# Mutating a helical minibinder against Mytilus calmodulin

The target was the calcium-sensing protein calmodulin from Mytilus, or possibly one domain of it. Its site was a largely helical surface of hydrophobic side chains interspersed with charged ones. All structures and binding outcomes here came from computational prediction, and none was measured.

Target sequence: MTDLEEISKEHLSEIKRTFELLDLNKDNKLSAKEFVKGGHFIGVNMTLQQAQQMIKEIDTDGNGYIEYDEYKSIMSKQLKEMDRRIDKKKALYMKNFKKYDTDNSGEVDLGELKKVMSGCKMTEEEIEKQFNEADVNGDGKISYSEFVKYFCEI

Starting minibinder, 93 residues: MSEVEKLFKQFIDALNKLYREFRAYIRKKIKKDDIDDEEYEKAMREVRSIFRSKYLIYALYLDALFKDPKNRKIIKKSKDKAYDKILKNLKKL

This is the structural model for those sequences.
Amino acid sequence: MTDLEEISKEHLSEIKRTFELLDLNKDNKLSAKEFVKGGHFIGVNMTLQQAQQMIKEIDTDGNGYIEYDEYKSIMSKQLKEMDRRIDKKKALYMKNFKKYDTDNSGEVDLGELKKVMSGCKMTEEEIEKQFNEADVNGDGKISYSEFVKYFCEI
Amino acid sequence: MSEVEKLFKQFIDALNKLYREFRAYIRKKIKKDDIDDEEYEKAMREVRSIFRSKYLIYALYLDALFKDPKNRKIIKKSKDKAYDKILKNLKKL
């Protein structure tokens, strides 16, 4: 009974904001043409036919549009999953960083970062680039809580 | 490569570009000494909101694409080429 939760105010705001970006003619529904234009906005070129087929899979009433309520249902699930994955990822990185922070400084050097990131299929060059960009004061150490905060935001 | 695979690759390339731009923006803002902590955090919340909105648009389109079982089968079959990169980039960041 009690594990059913309503959409949070923050999620509802994100859902509405994103819908408004797509609903160009402000008719409170999404057409295939709006899908194509929304694709261009995010750097994806789909044909009108591809957009029509994608909408057909979502469109429960068969009118060729995605209504706001259908959109809201999809996005609510996607937001919950996105936030859950982000939180789980942050917790995992924090746990791994703490294993190497033996002096409890809250900081790690490049060698320690390489150890934490070794399971990420990043090259040492990519890891070193991330470290150098995060080491804004150039002292050879980074705060891993700040790193996790920004590295895991998306 | 099929048309579905080409479209899916476009989504992943755009998503990877989005992540790179977000990180570059964060690091550029961190380098500037003329922004106090409160102003910085406010700017970061705004930037985060913009990038999350774009990610949600990608998520909507990917959800629509994957609802068709034929598309899911095609993408699974190509796993070693484009699909593995997609999963790594979506999960590891």

The binder's second helix lay across target residues including T18, F35, I42, M54 and M75, while its first helix reached the target loop from V44 to M46. Each mutant was built on and compared with the working design, the best one up to that point. Mutations always refer to the binder.

## 1. A59L/L65D

With A59L/L65D in place, the target was predicted to be engaged far worse than by the working design, and no reliable complex emerged. In helix 2, A59 had rested against target Q78 and L65 had grazed target M54. Leucine may have crowded the first spot, or aspartate may have been costly beside a hydrophobic methionine.

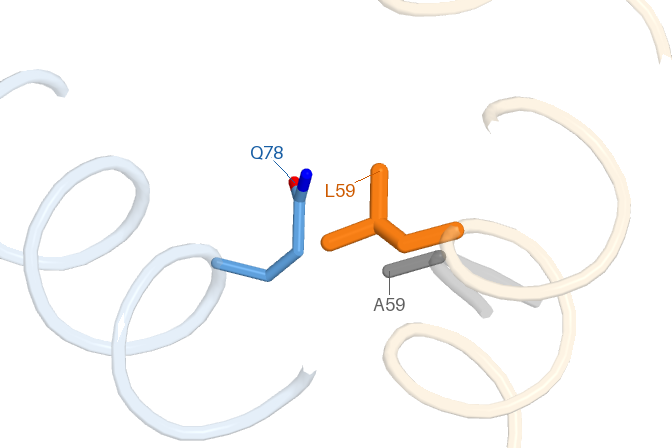
A59L near target Q78, with the old side chain gray, the new one orange and target residues blue. Only one of the repeated predictions is pictured each time, with dashes for its possible hydrogen bonds; the discussion ignores those that don't recur across predictions.

## 2. Q10M/D68N

Following Q10M/D68N, the modeled complex showed essentially unchanged binding. In helix 1, methionine kept Q10's contact with target V44 but lost its hydrogen bond to the target's N45 backbone. Loop residue N68 still touched target E57, without aspartate's like charge. A loss and a gain may have canceled, or neither mattered much.

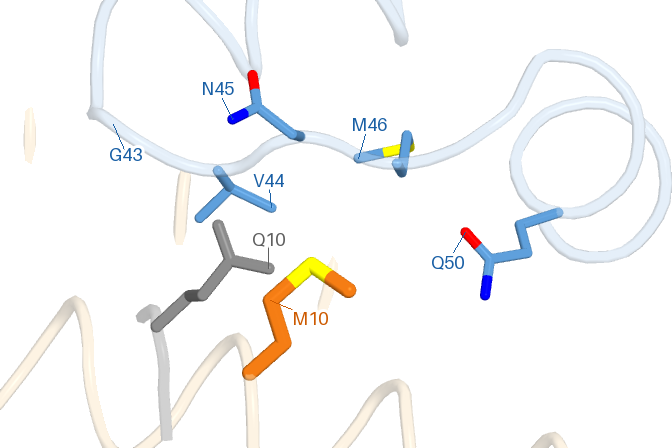
Q10M beside target G43, V44, N45, M46 and Q50.

## 3. F22L/Y61F

Predicted engagement of the target by the F22L/Y61F mutant stayed about the same. In helix 1, leucine gave up F22's contacts with target E153 and I154. In helix 2, phenylalanine lost Y61's hydrogen bonds to the target backbone at F35 and G39, but its ring remained among target F35, I42, M46 and M54. The ring therefore seemed more important here than the hydroxyl.

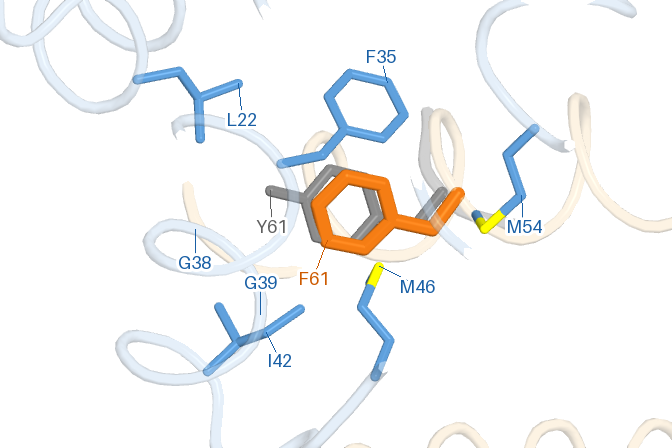
Y61F among target F35, G38, G39, I42, M46 and M54.

## 4. F11M/F51E

The modeling suggested that F11M/F51E greatly loosened binding, leaving no dependable pose. F11 in helix 1 had contacted target V44, and F51 in helix 2 had contacted target I154. Both aromatic rings were removed, and a charge replaced one beside a hydrophobic partner, a plausible but unproven cause.

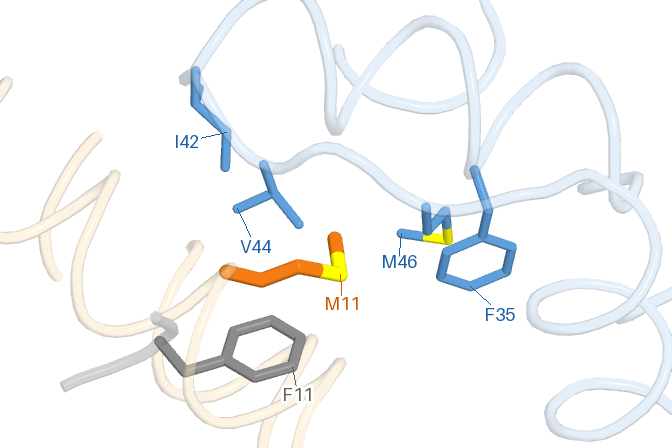
F11M near target F35, I42, V44 and M46.

## 5. F11Y/L65M

Introduced into this binder, F11Y/L65M was a predicted setback for binding. Tyrosine still met target V44, and methionine skimmed target M54 much as leucine had. Elsewhere, binder R48 stopped packing against target E153 while other contacts formed. These changes offered no clear explanation.

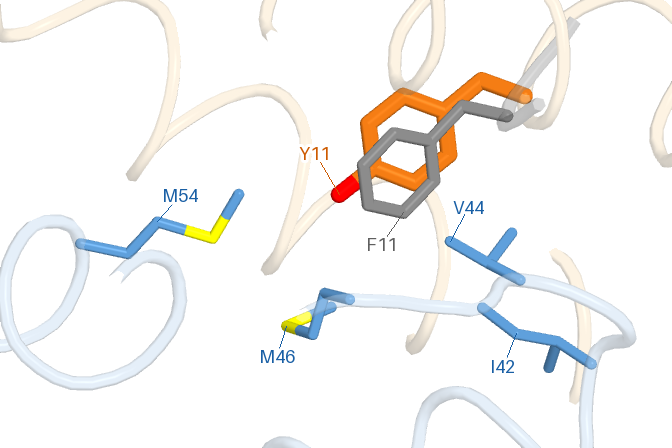
F11Y near target I42, V44, M46 and M54.

## 6. S53T/Y55R

With S53T/Y55R in place, modeled binding was far worse, and the binder could not be placed reliably. In helix 2, S53 had lightly brushed target R17, T18 and L21, while Y55 had leaned on target M82 and hydrogen-bonded to target R85. Arginine could have repelled R85, and threonine's extra methyl group might also have fitted poorly.

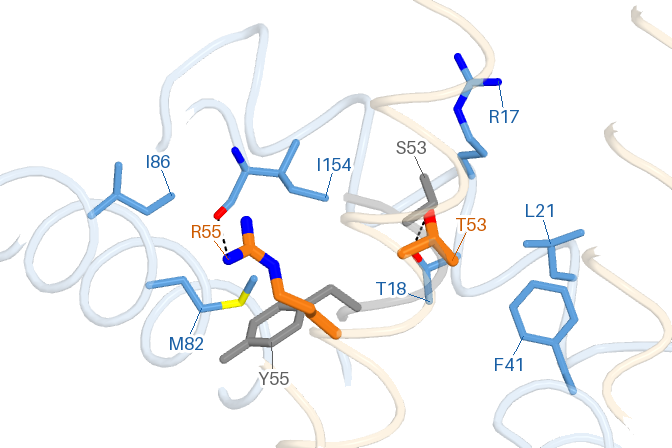
S53T and Y55R near target R17, T18, L21, F41, M82 and I86.

## 7. F22L/L93F

Following F22L/L93F, predicted binding was roughly unchanged. Position 22 again lost target E153 and I154, and the C-terminal residue 93 had no lasting target contact before or after. With F22L now tolerated in two pairings, those phenylalanine contacts appeared dispensable.

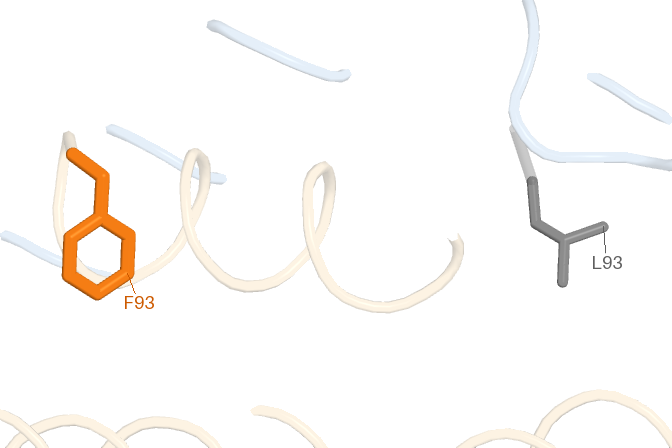
L93F with the old binder overlaid on the new pose, and no target residue near enough to draw.

## 8. Y58D/L93G

Computed engagement by the Y58D/L93G mutant waned sharply, and no trustworthy pose remained. Y58 in helix 2 had covered the target's I42 side chain and hydrogen-bonded to its backbone. Aspartate is short, charged and unable to donate that bond. Since L93 lay off the interface, Y58D was the likelier cause.

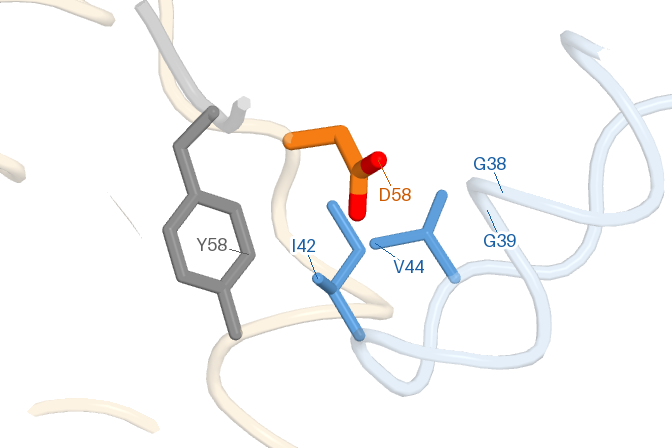
Y58D overlaid on the earlier design's pose, near target G38, G39, I42 and V44.

## 9. L7R/L93Q

The modeled complex suggested that L7R/L93Q loosened binding. L7 in helix 1 had nestled against target M46, whereas arginine found no stable partner, and position 93 stayed out of contact. The binder shifted, and its Q10 and F11 lost contacts with target N45 and V44, respectively. Hydrophobic leucine had probably helped hold helix 1 against that loop.

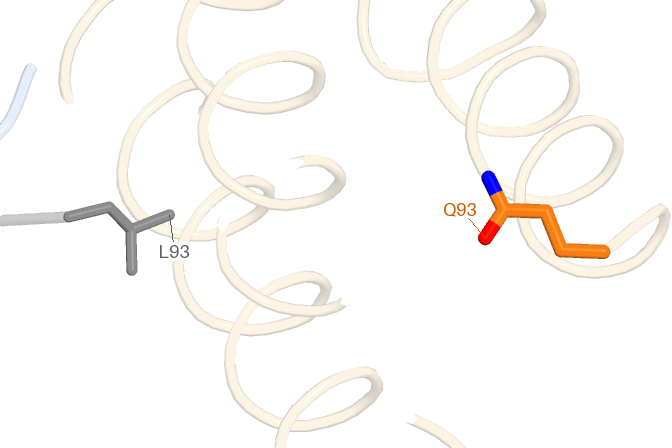
L93Q with the old binder overlaid on the new pose, and no target residue within drawing range.

## 10. Q10F/Y61S

Introduced together, Q10F/Y61S set predicted binding back, and the pose moved. Phenylalanine kept neither of Q10's contacts with the target loop. Serine only grazed target M46 and M54, giving up Y61's backbone hydrogen bonds and its contacts with target F35, G38 and I42. Given the tolerance of phenylalanine at 61 in mutant 3, the missing ring was a likely contributor.

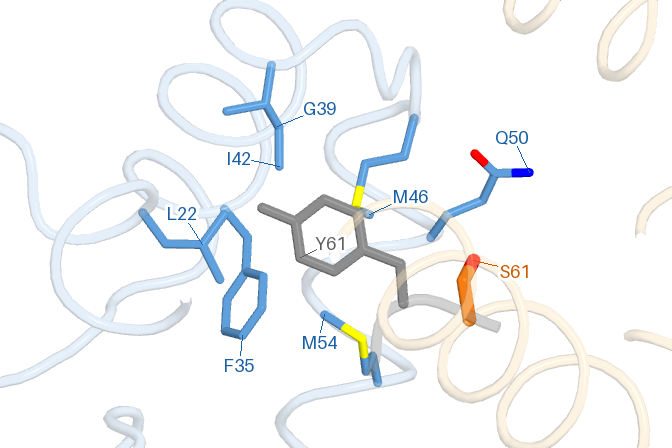
Y61S among target F35, G39, I42, M46 and M54.

## 11. Q10N/L56G

With Q10N/L56G in place, the target was predicted to be engaged less well. The shorter asparagine scarcely reached target V44 and lost the bond to the target's N45 backbone. L56 in helix 2 had sat among target T18, M75 and L79, but glycine retained only a faint contact with M75. Glycine probably left a cavity and may have destabilized the helix.

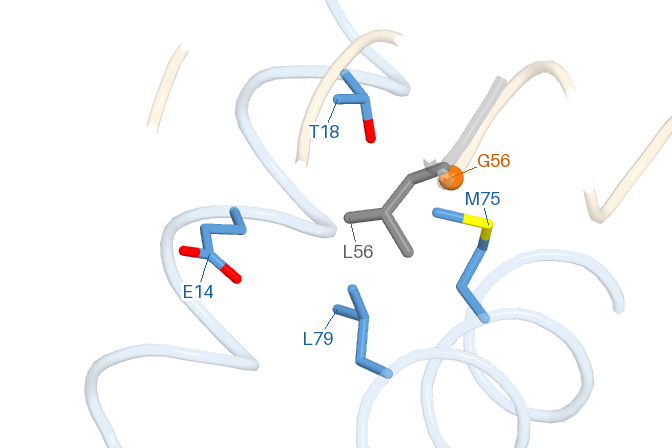
L56G near target E14, T18, M75 and L79.

## 12. Y55F/L56F

Following Y55F/L56F, the modeled complex showed impaired binding. F55 lost tyrosine's contacts with target M82 and R85. F56 kept leucine's partners and added target E14 and I15, but the binder shifted and shed contacts elsewhere. Either the missing hydroxyl or the added bulk could have been responsible, and touching more residues at 56 did not ensure a better fit.

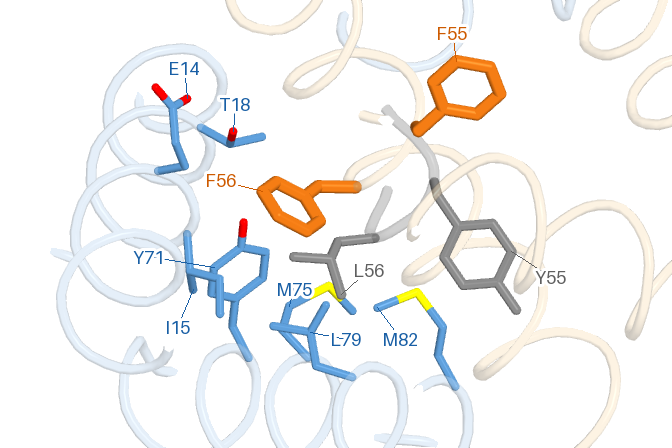
Y55F and L56F near target E14, I15, T18, M75, L79 and M82.

## 13. I57L/L60P

Predicted engagement by the I57L/L60P mutant fell steeply, with no credible complex. I57 had fitted among target T18, L21, L22, F41 and I42, and L60 among target F35, Y71, I74 and M75. Proline lacks a backbone amide hydrogen and probably disrupted helix 2, so this pairing said little about the milder I57L.

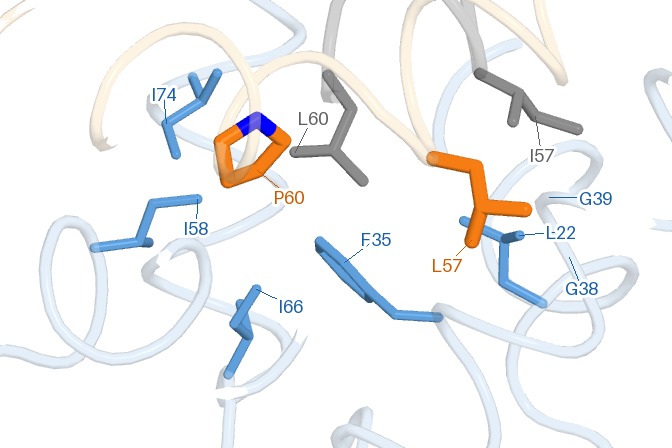
I57L and L60P overlaid on the earlier design's pose, near target L22, F35, I58 and I74.

## 14. S49E/K91Q

The modeled complex suggested that S49E/K91Q tightened binding, and this mutant became the working design. In helix 2, S49's hydrogen bond to target R17 gave way to a packing contact from glutamate, whose charge could suit that arginine, although no salt bridge was seen. In helix 4, K91 had lacked a stable partner, whereas glutamine hydrogen-bonded to target K89 and the target's C152 backbone. Removing a positive charge near K89 may have let this helix approach.

The pose shifted, bringing binder A14 against target G43 and letting binder K54 bond to the target's F41 backbone, while binder Y19, F22 and R27 lost contacts. Neither mutation could be credited alone.

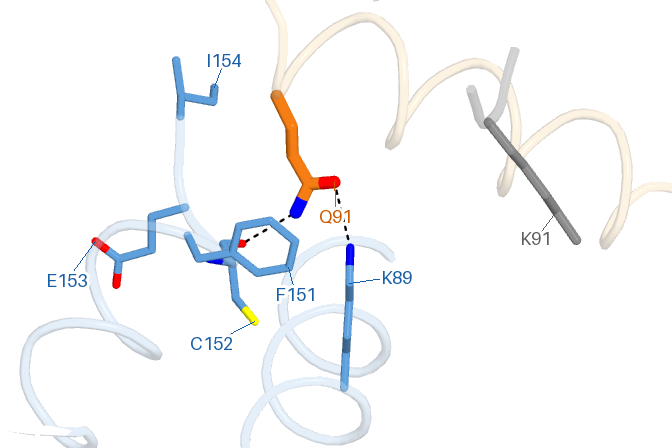
K91Q with the old binder overlaid on the new pose, near target K89, C152, E153 and I154.

## 15. R45D/A64V

Introduced into the new working design, R45D/A64V was a predicted improvement for binding, and both mutations were carried forward. Position 45 in helix 2 made no lasting target contact in either form. Further along that helix, valine kept alanine's partners, target M54 and I58, and plausibly filled the space better, though the charge reversal at 45 could have acted indirectly. Binder L87 gained contact with target I154, while binder Q91 lost its bond to target K89.

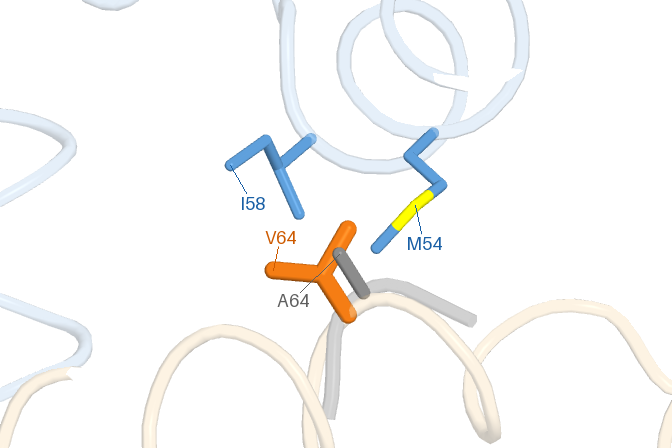
A64V beside target M54 and I58.

## 16. Y83F/L87K

With Y83F/L87K in place, predicted binding was weaker than the working design's. In helix 4, Y83 and L87 had both lain against target M82 and R85, with L87 also reaching target I154. Neither replacement held those contacts, and the binder shifted. Lysine probably suited this partly hydrophobic, positively charged patch poorly, though the lost hydroxyl may also have mattered.

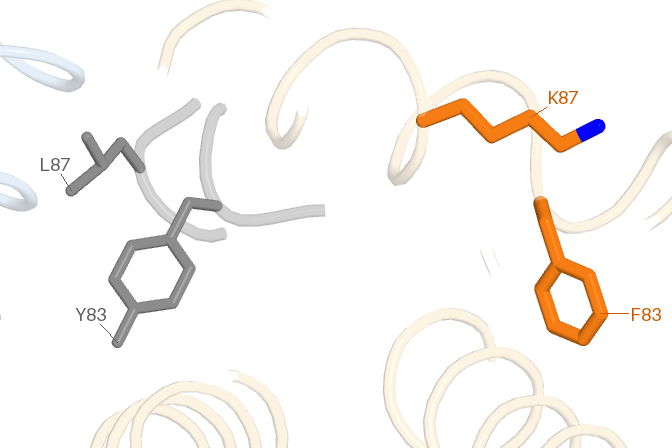
Y83F and L87K with the old binder overlaid on the new pose, and no target residue close enough to show.

## 17. E41R/L87K

Following E41R/L87K, the modeled complex showed severely impaired binding. Position 41 in helix 2 had no stable target partner before or after. K87 again lost leucine's contacts, and binder Y83 left target M82 as the pose moved. This strengthened the suspicion against lysine at 87, but the contacts did not explain the larger drop.

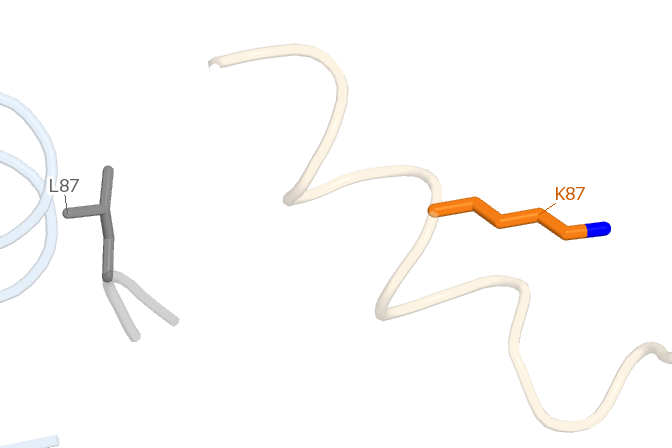
L87K with the old binder overlaid on the new pose, and no target residue near enough to appear.

## 18. Y61F/Y83F

Predicted engagement by the Y61F/Y83F mutant waned. F61 kept its hydrophobic neighbors but lost the backbone hydrogen bonds, while F83 again left target M82 and R85 in a shifted pose. Y61F had been tolerated in mutant 3, which pointed toward Y83F, although that earlier comparison involved a different background.

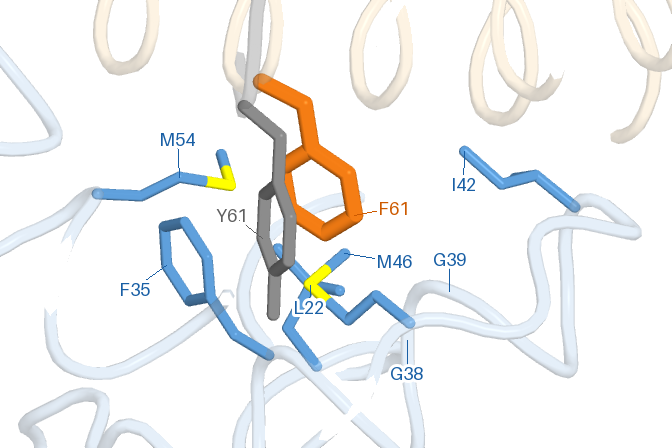
Y61F surrounded by target F35, G38, G39, I42, M46 and M54.

## What the predictions favored

The best design overall was mutant 15, carrying R45D/S49E/A64V/K91Q. It was predicted to bind far better than the start, with a confidently modeled interface.

Final sequence: MSEVEKLFKQFIDALNKLYREFRAYIRKKIKKDDIDDEEYEKAMDEVREIFRSKYLIYALYLDVLFKDPKNRKIIKKSKDKAYDKILKNLQKL

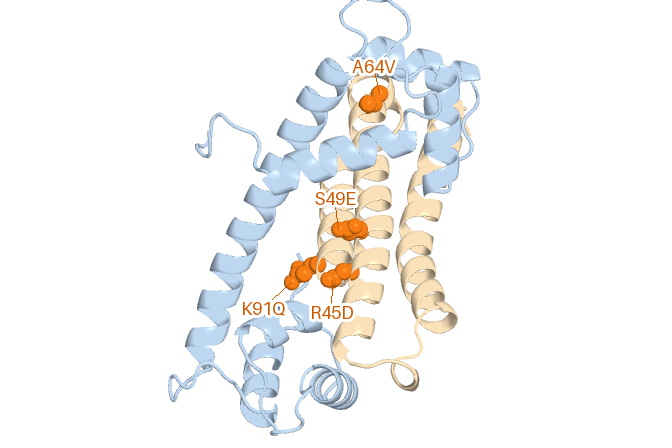
The final complex, with the target pale blue, the binder pale orange and side chains differing from the start as orange spheres.

Because mutations came in pairs, preferences at single positions remained inferences. The predictions favored an intact helix 2 presenting aliphatic side chains at binder positions 56, 57, 60 and 64 to the target's hydrophobic surface. They favored an aromatic ring at 61 near target F35 and M46, and tyrosine at 58 against target I42. In helix 1, L7 and F11 supplied hydrophobic contacts with target M46 and V44.

Helix 4 added a further surface. In the final model, binder Y83 and L87 lay against target M82 and R85, and binder D80 and D84 formed salt bridges with R85. Neutral Q91 now bonded to the target's V148 backbone and touched target I154. Acidic residues at binder positions 45 and 49 accompanied the predicted gains, while positions 22 and 93 appeared to contribute little.

The predictions argued against charges in place of hydrophobic or aromatic residues at binder positions 7, 51, 55, 58, 65 and 87. They also disfavored proline at 60, very small residues at 56 and 61, and losing the tyrosine hydroxyl at 55 or 83.